Researcher: This site on the YqbF C-terminal domain-containing protein from Bacillaceae mixes small nonpolar side chains with charged and amide groups, across helices and loops. A binder has to cover the greasy parts while giving polar groups partners in place of the water they lose.

The target sequence is: MPKVQYKSKEGALHIGGGHFFYPNDPVEVSVEEKEQLLADYGEYLEEVLTPELHTKATLKKLNKEQQEAIIAQFDGDPVTPRNEEERITLILDLQEKKAAE

The starting nanobody is: QVQLQESGGGLVQAGGSLRLSCAASGTLFNIVVEGWYRQAPGKEREFVAAIISDGKTNYADSVKGRFTISRDNAKNTVYLQMNSLKPEDTAVYYCAVNKQSAGTLDLTQYWGQGTQVTVSS

The two are predicted to dock like this:
Amino acid sequence: MPKVQYKSKEGALHIGGGHFFYPNDPVEVSVEEKEQLLADYGEYLEEVLTPELHTKATLKKLNKEQQEAIIAQFDGDPVTPRNEEERITLILDLQEKKAAE
Amino acid sequence: QVQLQESGGGLVQAGGSLRLSCAASGTLFNIVVEGWYRQAPGKEREFVAAIISDGKTNYADSVKGRFTISRDNAKNTVYLQMNSLKPEDTAVYYCAVNKQSAGTLDLTQYWGQGTQVTVSS
Repeated sequence: MPKVQYKSKEGALHIGGGHFFYPNDPVEVSVEEKEQLLADYGEYLEEVLTPELHTKATLKKLNKEQQEAIIAQFDGDPVTPRNEEERITLILDLQEKKAAE
Repeated sequence: QVQLQESGGGLVQAGGSLRLSCAASGTLFNIVVEGWYRQAPGKEREFVAAIISDGKTNYADSVKGRFTISRDNAKNTVYLQMNSLKPEDTAVYYCAVNKQSAGTLDLTQYWGQGTQVTVSS
């Protein structure tokens, strides 16, 4: 389920009816509630997303330079892979290694 | 939206130096990787160098020890210092930036128009 929180580091947002949002305190809401809250209070609220993992399927939709950027982001060597399959394998390995830390 | 403006290309003799600049403007939050690529005539575009948000760098083997990527955060500009230039460095050089939306691994990639570097023998 989506989560929403107050953007600022201090204070709170009170939207009536005893509903408060606080810094670094994500609140689970329905998709419909998220859309309404961000429409009404988007200057003060932000959605908190759970990071997704890359998969072979999502990586295959990317071009070479996008795959190389992800390798660099994970502190890998973008030029070591010789082809797409090796780039994808490297990204998945780096991602798994980072998750184990 | 990110707009990139490359500059600093030109004609130089072998052994010479050039400094490329890539000035970024627009919505610049959440840039996580910045880099340089190059494309010589009849060849595929290839990776040259990257710098990530914590300052770590990566280089293609063909340029290690000769090229240095750096970033000036106050100017939102990425540089490529190219020393000991060789004729095989002749190419159009492109800068690229990668933005990551909060809470996702997706990257949106933006490119400059390219700047020509020609190294004469």

How do they meet?

Modeller: Every structure and outcome discussed here is computed, not measured. The binder's CDR3 lies across target E52 to H54 and the helix running through E65, A69 and Q73. CDR2 reaches the target loop around D75, while framework residues E44 and R45 form salt bridges with target K64 and E65.

Researcher: Binder N58, in CDR2, hydrogen-bonds to the backbone of target G76 and rests against P78. Does N58->H strengthen binding?

Modeller: Yes, predicted binding strengthens. Histidine keeps both contacts, lies against target D75 and G76, and hydrogen-bonds to D75. Binder V32 also meets target Q73. The ring probably covers more of the loop while remaining a polar partner. This variant becomes the parent, the design that further substitutions build on.

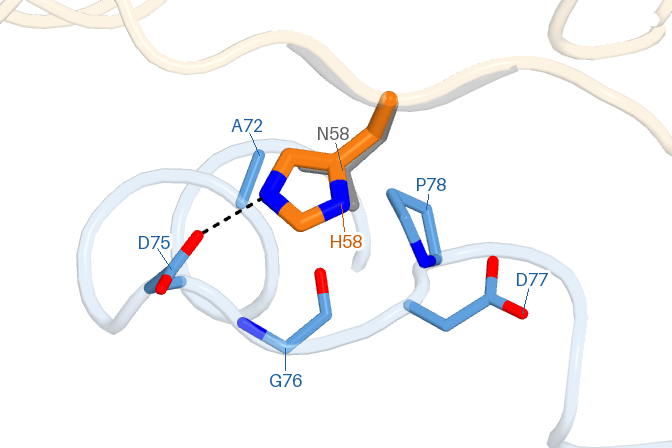
N58->H with the old side chain in gray, the new in orange, and target A72, D75, G76, D77 and P78 in blue. Throughout, dashed lines are the polar contacts of just the one model drawn; the text follows the consensus of the predictions, so the two can differ.

Researcher: Binder N30, in CDR1, has no stable contact with the target. Is N30->D bad news for binding?

Modeller: No, it is predicted to be neither good nor bad. Aspartate finds no lasting partner either, so its charge probably stays in water. The parent is unchanged.

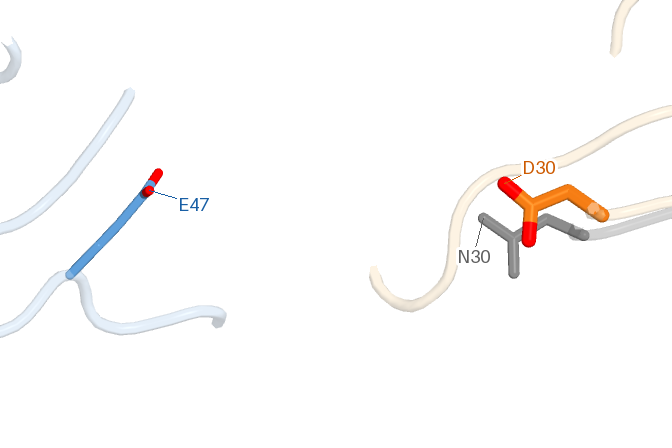
N30->D, shown with target E47.

Researcher: Binder S101, in CDR3, also lacks a regular target partner. Does S101->Y make this a better binder?

Modeller: No, a far worse one in the prediction. No reliable arrangement of the complex emerges, so there are no contacts to explain it. The bulky ring may disturb the shape of CDR3. S101 stays.

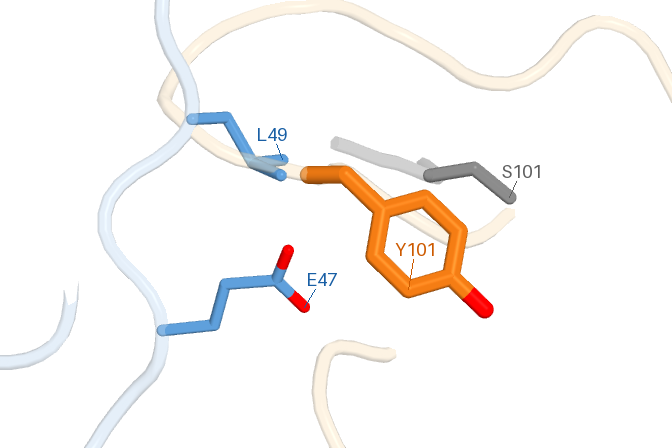
S101->Y laid onto the parent's pose, with target E47 and L49.

Researcher: Back at binder N30, which holds nothing on the target, how is binding affected by N30->H?

Modeller: It isn't, really, as modelled. Histidine makes no lasting contact, just like aspartate, which suggests this position lies outside the working interface. The parent keeps N30.

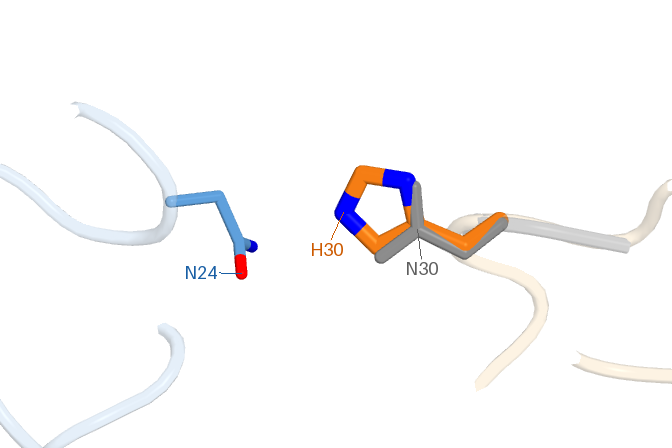
N30->H, shown with target N24.

Researcher: In the binder's CDR3, T104 has no stable contact, L107 lies against target A69 and I70, and Q109 meets target E65 and Q66, hydrogen-bonding to the E65 backbone. Rate T104->V, L107->Y and Q109->L together: helps, hurts, or neutral?

Modeller: Hurts, by prediction. V104 grazes target E52. Y107 keeps target I70 and hydrogen-bonds to H54 and, through its backbone, Q66. L109 keeps its neighbours but loses the hydrogen bond. That loss may matter, though the three effects cannot be separated. None is kept.

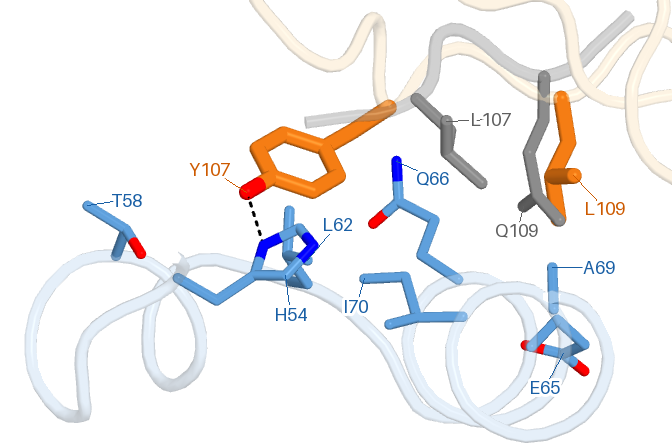
L107->Y and Q109->L, with target H54, E65, Q66, A69 and I70.

Researcher: Binder A102, in CDR3, makes no consistent target contact. Does A102->P strengthen binding?

Modeller: Yes, computed binding is stronger. The proline backbone hydrogen-bonds to the backbone of target M1, although a contact with a chain end deserves caution. Proline also restricts backbone motion and may hold CDR3 in a useful shape. P102 joins the parent.

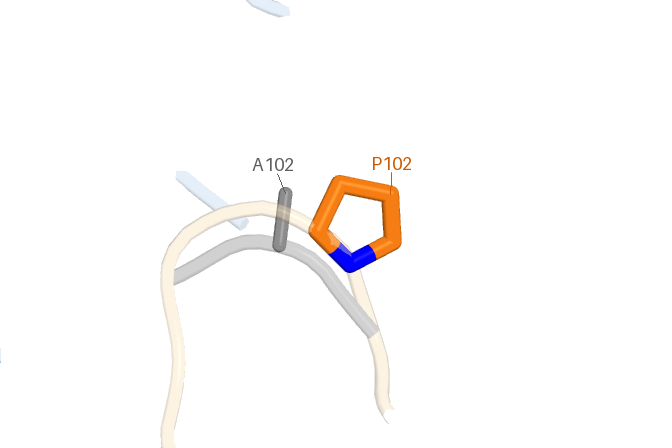
A102->P, with no target residue near enough to draw.

Researcher: In CDR3, binder N98 rests on target A69, binder Q100 hydrogen-bonds to target Q73, and binder G103 brushes target E52. Are N98->Y, Q100->N and G103->N together bad news?

Modeller: Yes, bad news for predicted binding. Y98 reaches target E65, Q66 and A69 and bonds to the E65 backbone, while N103 skims target V48 and T50. N100 loses the bond to target Q73, plausibly because it is shorter, but no single substitution can be blamed. The parent stands.

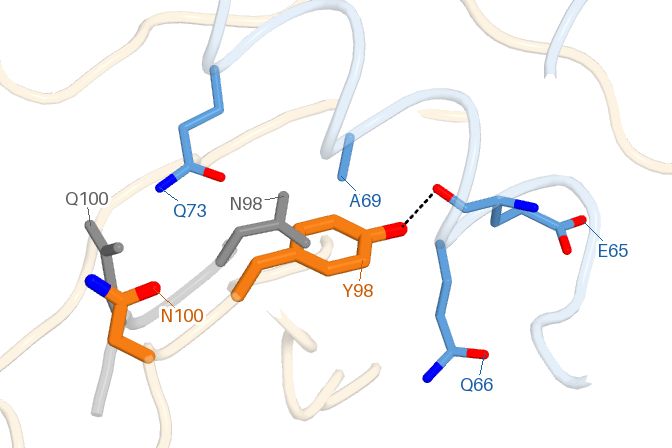
N98->Y and Q100->N, with target E65, Q66, A69 and Q73.

Researcher: Binder V33 in CDR1 sits against target A72 and Q73, binder Y59 in CDR2 grazes target D77 and V79, and binder L105 in CDR3 covers target E52, L53 and H54. Do V33->T, Y59->L and L105->I make a better binder?

Modeller: No, the prediction is a far worse one. T33 only skims the target helix, L59 brushes target V79, and I105 keeps the same partners. A hydroxyl in place of a valine methyl may loosen the packing, but that change is not isolated. All three are dropped.

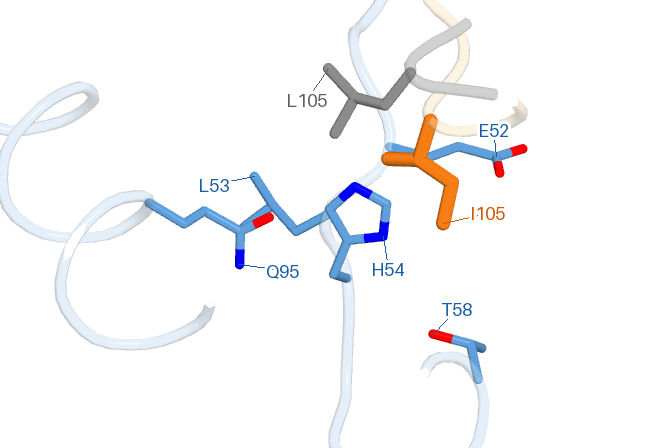
L105->I, with target E52, L53, H54, T58 and Q95.

Researcher: Binder N98 lies against target A69. How is binding affected by N98->L alone?

Modeller: Negatively, in the model. Leucine still meets target A69, and the binder backbone at G103 and L105 gains hydrogen bonds to target E52. However, binder L107 loses target A69 and Q73, so the rearrangement may cost more than it returns. This variant is set aside.

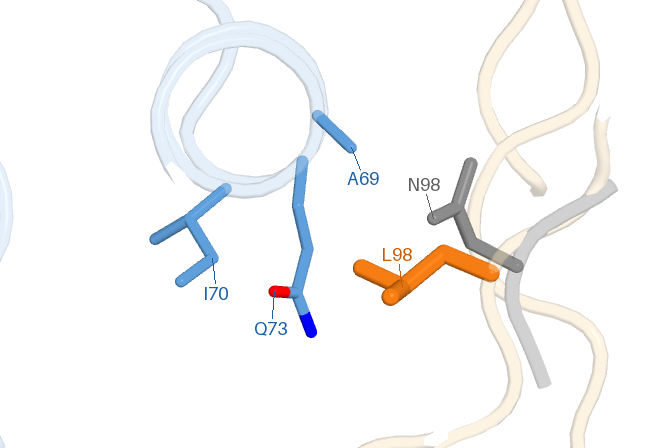
N98->L, with target A69, I70 and Q73.

Researcher: Binder L28 in CDR1 has no stable contact, N98 touches target A69, and Q109 meets target E65 and Q66, bonding to the E65 backbone. Rate L28->I, N98->L and Q109->M together: helps, hurts, or neutral?

Modeller: Helps, by prediction. I28 makes no lasting contact, L98 stays on target A69, and M109 gives up the hydrogen bond but spans target E65, Q66 and A69. Binder Y37 and G103 gain hydrogen bonds to target E68 and E52, respectively. Since N98->L alone is unfavorable, context matters. Flexible methionine may complement leucine over the helix, though its share is not separated from that of I28. All three enter the parent.

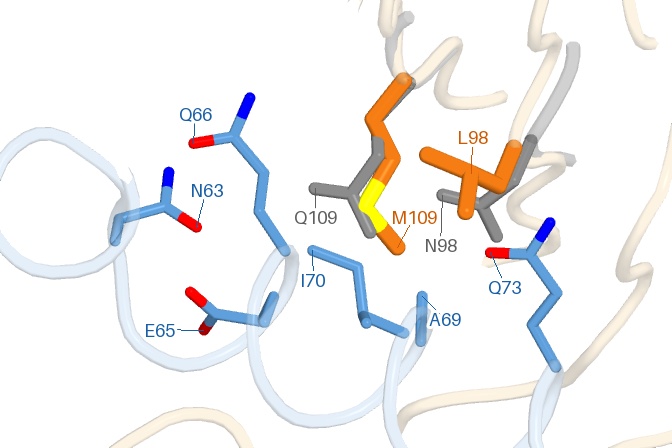
Q109->M and N98->L, with target E65, Q66, A69, I70 and Q73.

Researcher: Binder V32, in CDR1, leans on target Q73. Does V32->L strengthen binding?

Modeller: No, predicted binding gets much weaker. Leucine still touches target Q73, but binder Q100 loses its hydrogen bond there, and binder G103 and L105 lose theirs to target E52. The larger side chain may nudge CDR3 out of place. V32 remains.

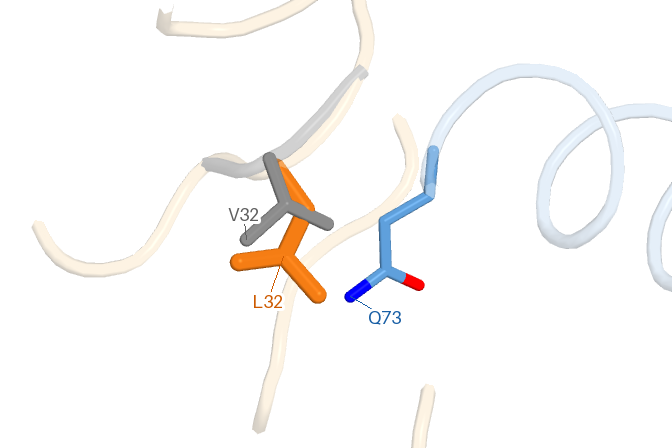
V32->L, shown with target Q73.

Researcher: Binder T104 only brushes target E52. Is T104->F bad news?

Modeller: Yes, very bad news for computed binding. Phenylalanine lies against target E52, but the flanking binder residues lose their backbone hydrogen bonds to it, and binder L105 leaves target L53. The ring seems to gain its contact by displacing the loop. T104 is retained.

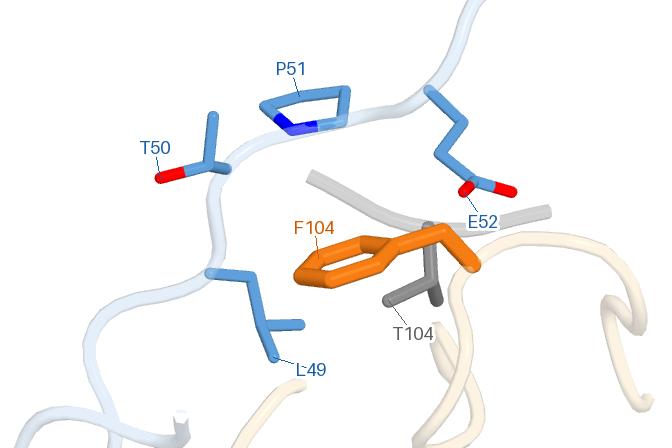
T104->F, with target L49, T50, P51 and E52.

Researcher: Binder H58 contacts target A72, D75, G76 and P78, hydrogen-bonding to D75 and the G76 backbone. Does H58->Y make a better binder?

Modeller: No, a worse one as predicted. Tyrosine adds target D77 and bonds to both the side chain and backbone of D75, but loses the G76 bond that asparagine and histidine share. Histidine probably offers ring packing at the right length to keep that bond, and it stays.

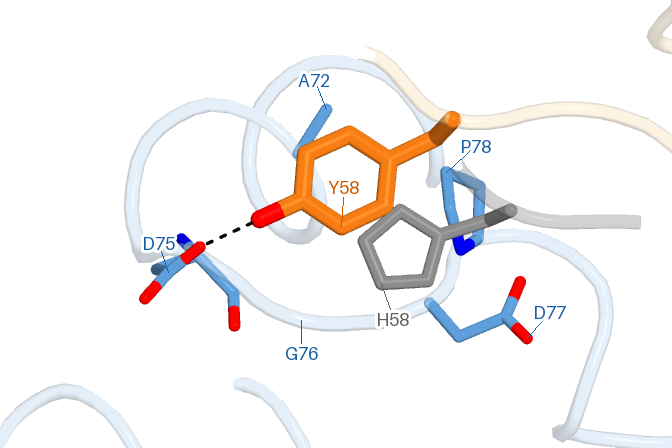
H58->Y, with target A72, D75, G76, D77 and P78.

Researcher: Binder A50 in CDR2 grazes target A72. Binder L105 covers target E52, L53, H54 and T58, with a backbone bond to E52, and binder M109 spans target E65, Q66 and A69. How is binding affected by A50->P, L105->I and M109->L?

Modeller: Negatively, in the prediction. P50 settles against target A72 while binder I52 and H58 lose it. I105 keeps the same contacts, L109 misses target A69, and the salt bridge from binder R45 to target E65 disappears. These scattered losses may add up, but cannot be assigned to one substitution. The parent stands.

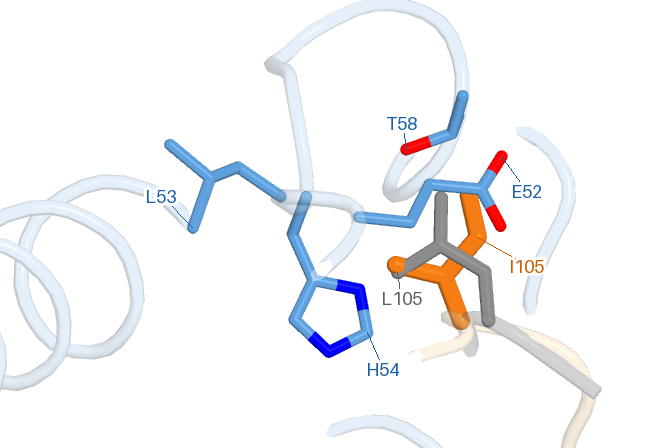
L105->I, with target E52, L53, H54 and T58.

Researcher: With binder L105 on that same target patch of E52, L53, H54 and T58, rate L105->S: helps, hurts, or neutral?

Modeller: Hurts predicted binding badly. Serine touches only target E52, and binder Q100 and G103 lose their hydrogen bonds to target Q73 and E52. Leucine's nonpolar bulk likely anchors the loop in a way that small, polar serine cannot. L105 stays.

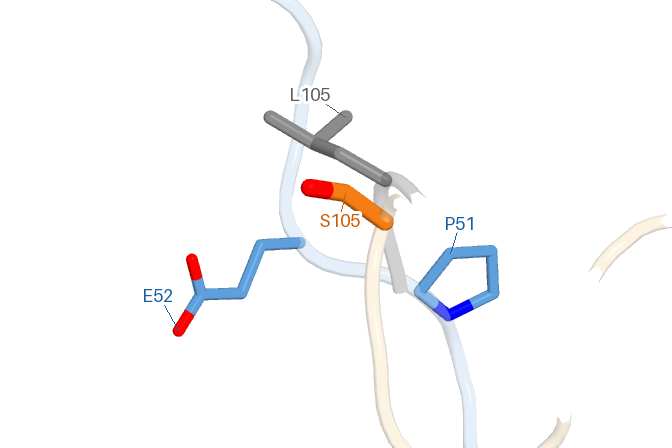
L105->S, with target P51 and E52.

Researcher: Binder L98 rests on target A69. Does L98->Y strengthen binding?

Modeller: No, modelled binding gets much weaker. Tyrosine reaches target I70 as well as A69, but binder M109 loses A69. The ring may crowd its neighbours, although that one lost contact hardly explains so large a drop. L98 is kept.

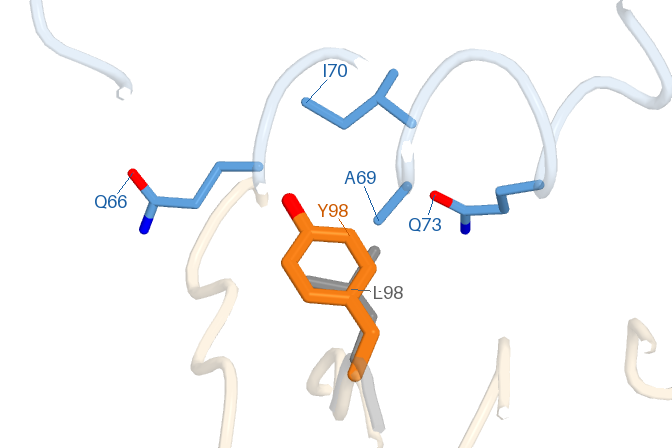
L98->Y, with target Q66, A69, I70 and Q73.

Researcher: Binder I52 in CDR2 lies against target A72 and D75, binder G103 shares a backbone hydrogen bond with target E52, and binder L107 touches target I70. Are I52->F, G103->N and L107->M bad news?

Modeller: Yes, very bad news in the prediction. The binder cannot be placed with confidence, so contacts offer no explanation. Added bulk or the loss of glycine's flexibility could contribute. None is carried forward.

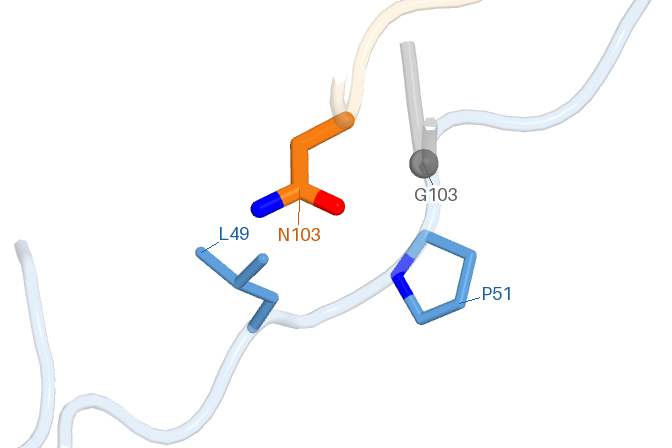
G103->N laid onto the parent's pose, with target L49 and P51.

Researcher: Which design comes out best overall?

Modeller: The one carrying L28->I, N58->H, N98->L, A102->P and Q109->M. Its predicted binding is far better than the starting nanobody's, with moderate confidence in the interface.

Its sequence is: QVQLQESGGGLVQAGGSLRLSCAASGTIFNIVVEGWYRQAPGKEREFVAAIISDGKTHYADSVKGRFTISRDNAKNTVYLQMNSLKPEDTAVYYCAVLKQSPGTLDLTMYWGQGTQVTVSS

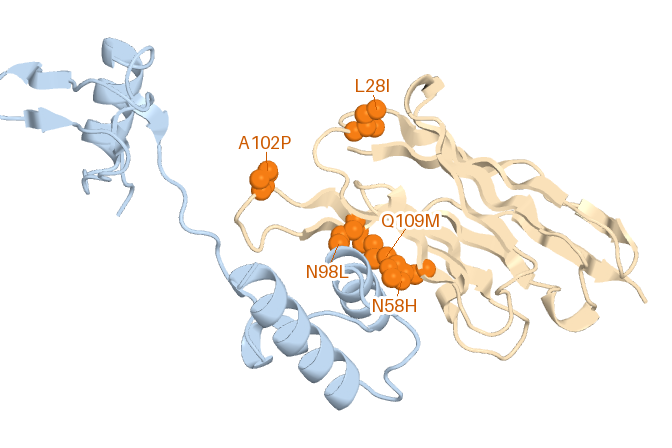
The final complex, with the target in pale blue, the binder in pale orange, and side chains that differ from the start as orange spheres.

Researcher: What does this target want from a binder?

Modeller: The predictions favor histidine at binder position 58, bonding to target D75 and G76, leucine at 105 over target E52 to H54, and proline at 102. Along the target helix they favor modest nonpolar side chains at binder V32, V33, L98, L107 and M109, although L98 and M109 are supported as a gain only together with I28.

Polar contacts frame that packing: binder Q100 to target Q73, the CDR3 backbone to target E52, binder Y37 to target E65 and E68, and salt bridges from binder E44, R45 and K56 to target K64, E65 and D75. The contributions of Y37 and those charged residues are untested, while binder position 30 appears indifferent.

The predictions disfavor extra bulk at binder 32, aromatic rings at 98, 101 and 104, tyrosine at 58 and serine at 105. They favor added contact where it leaves the hydrogen bonds to target E52, Q73 and G76 intact.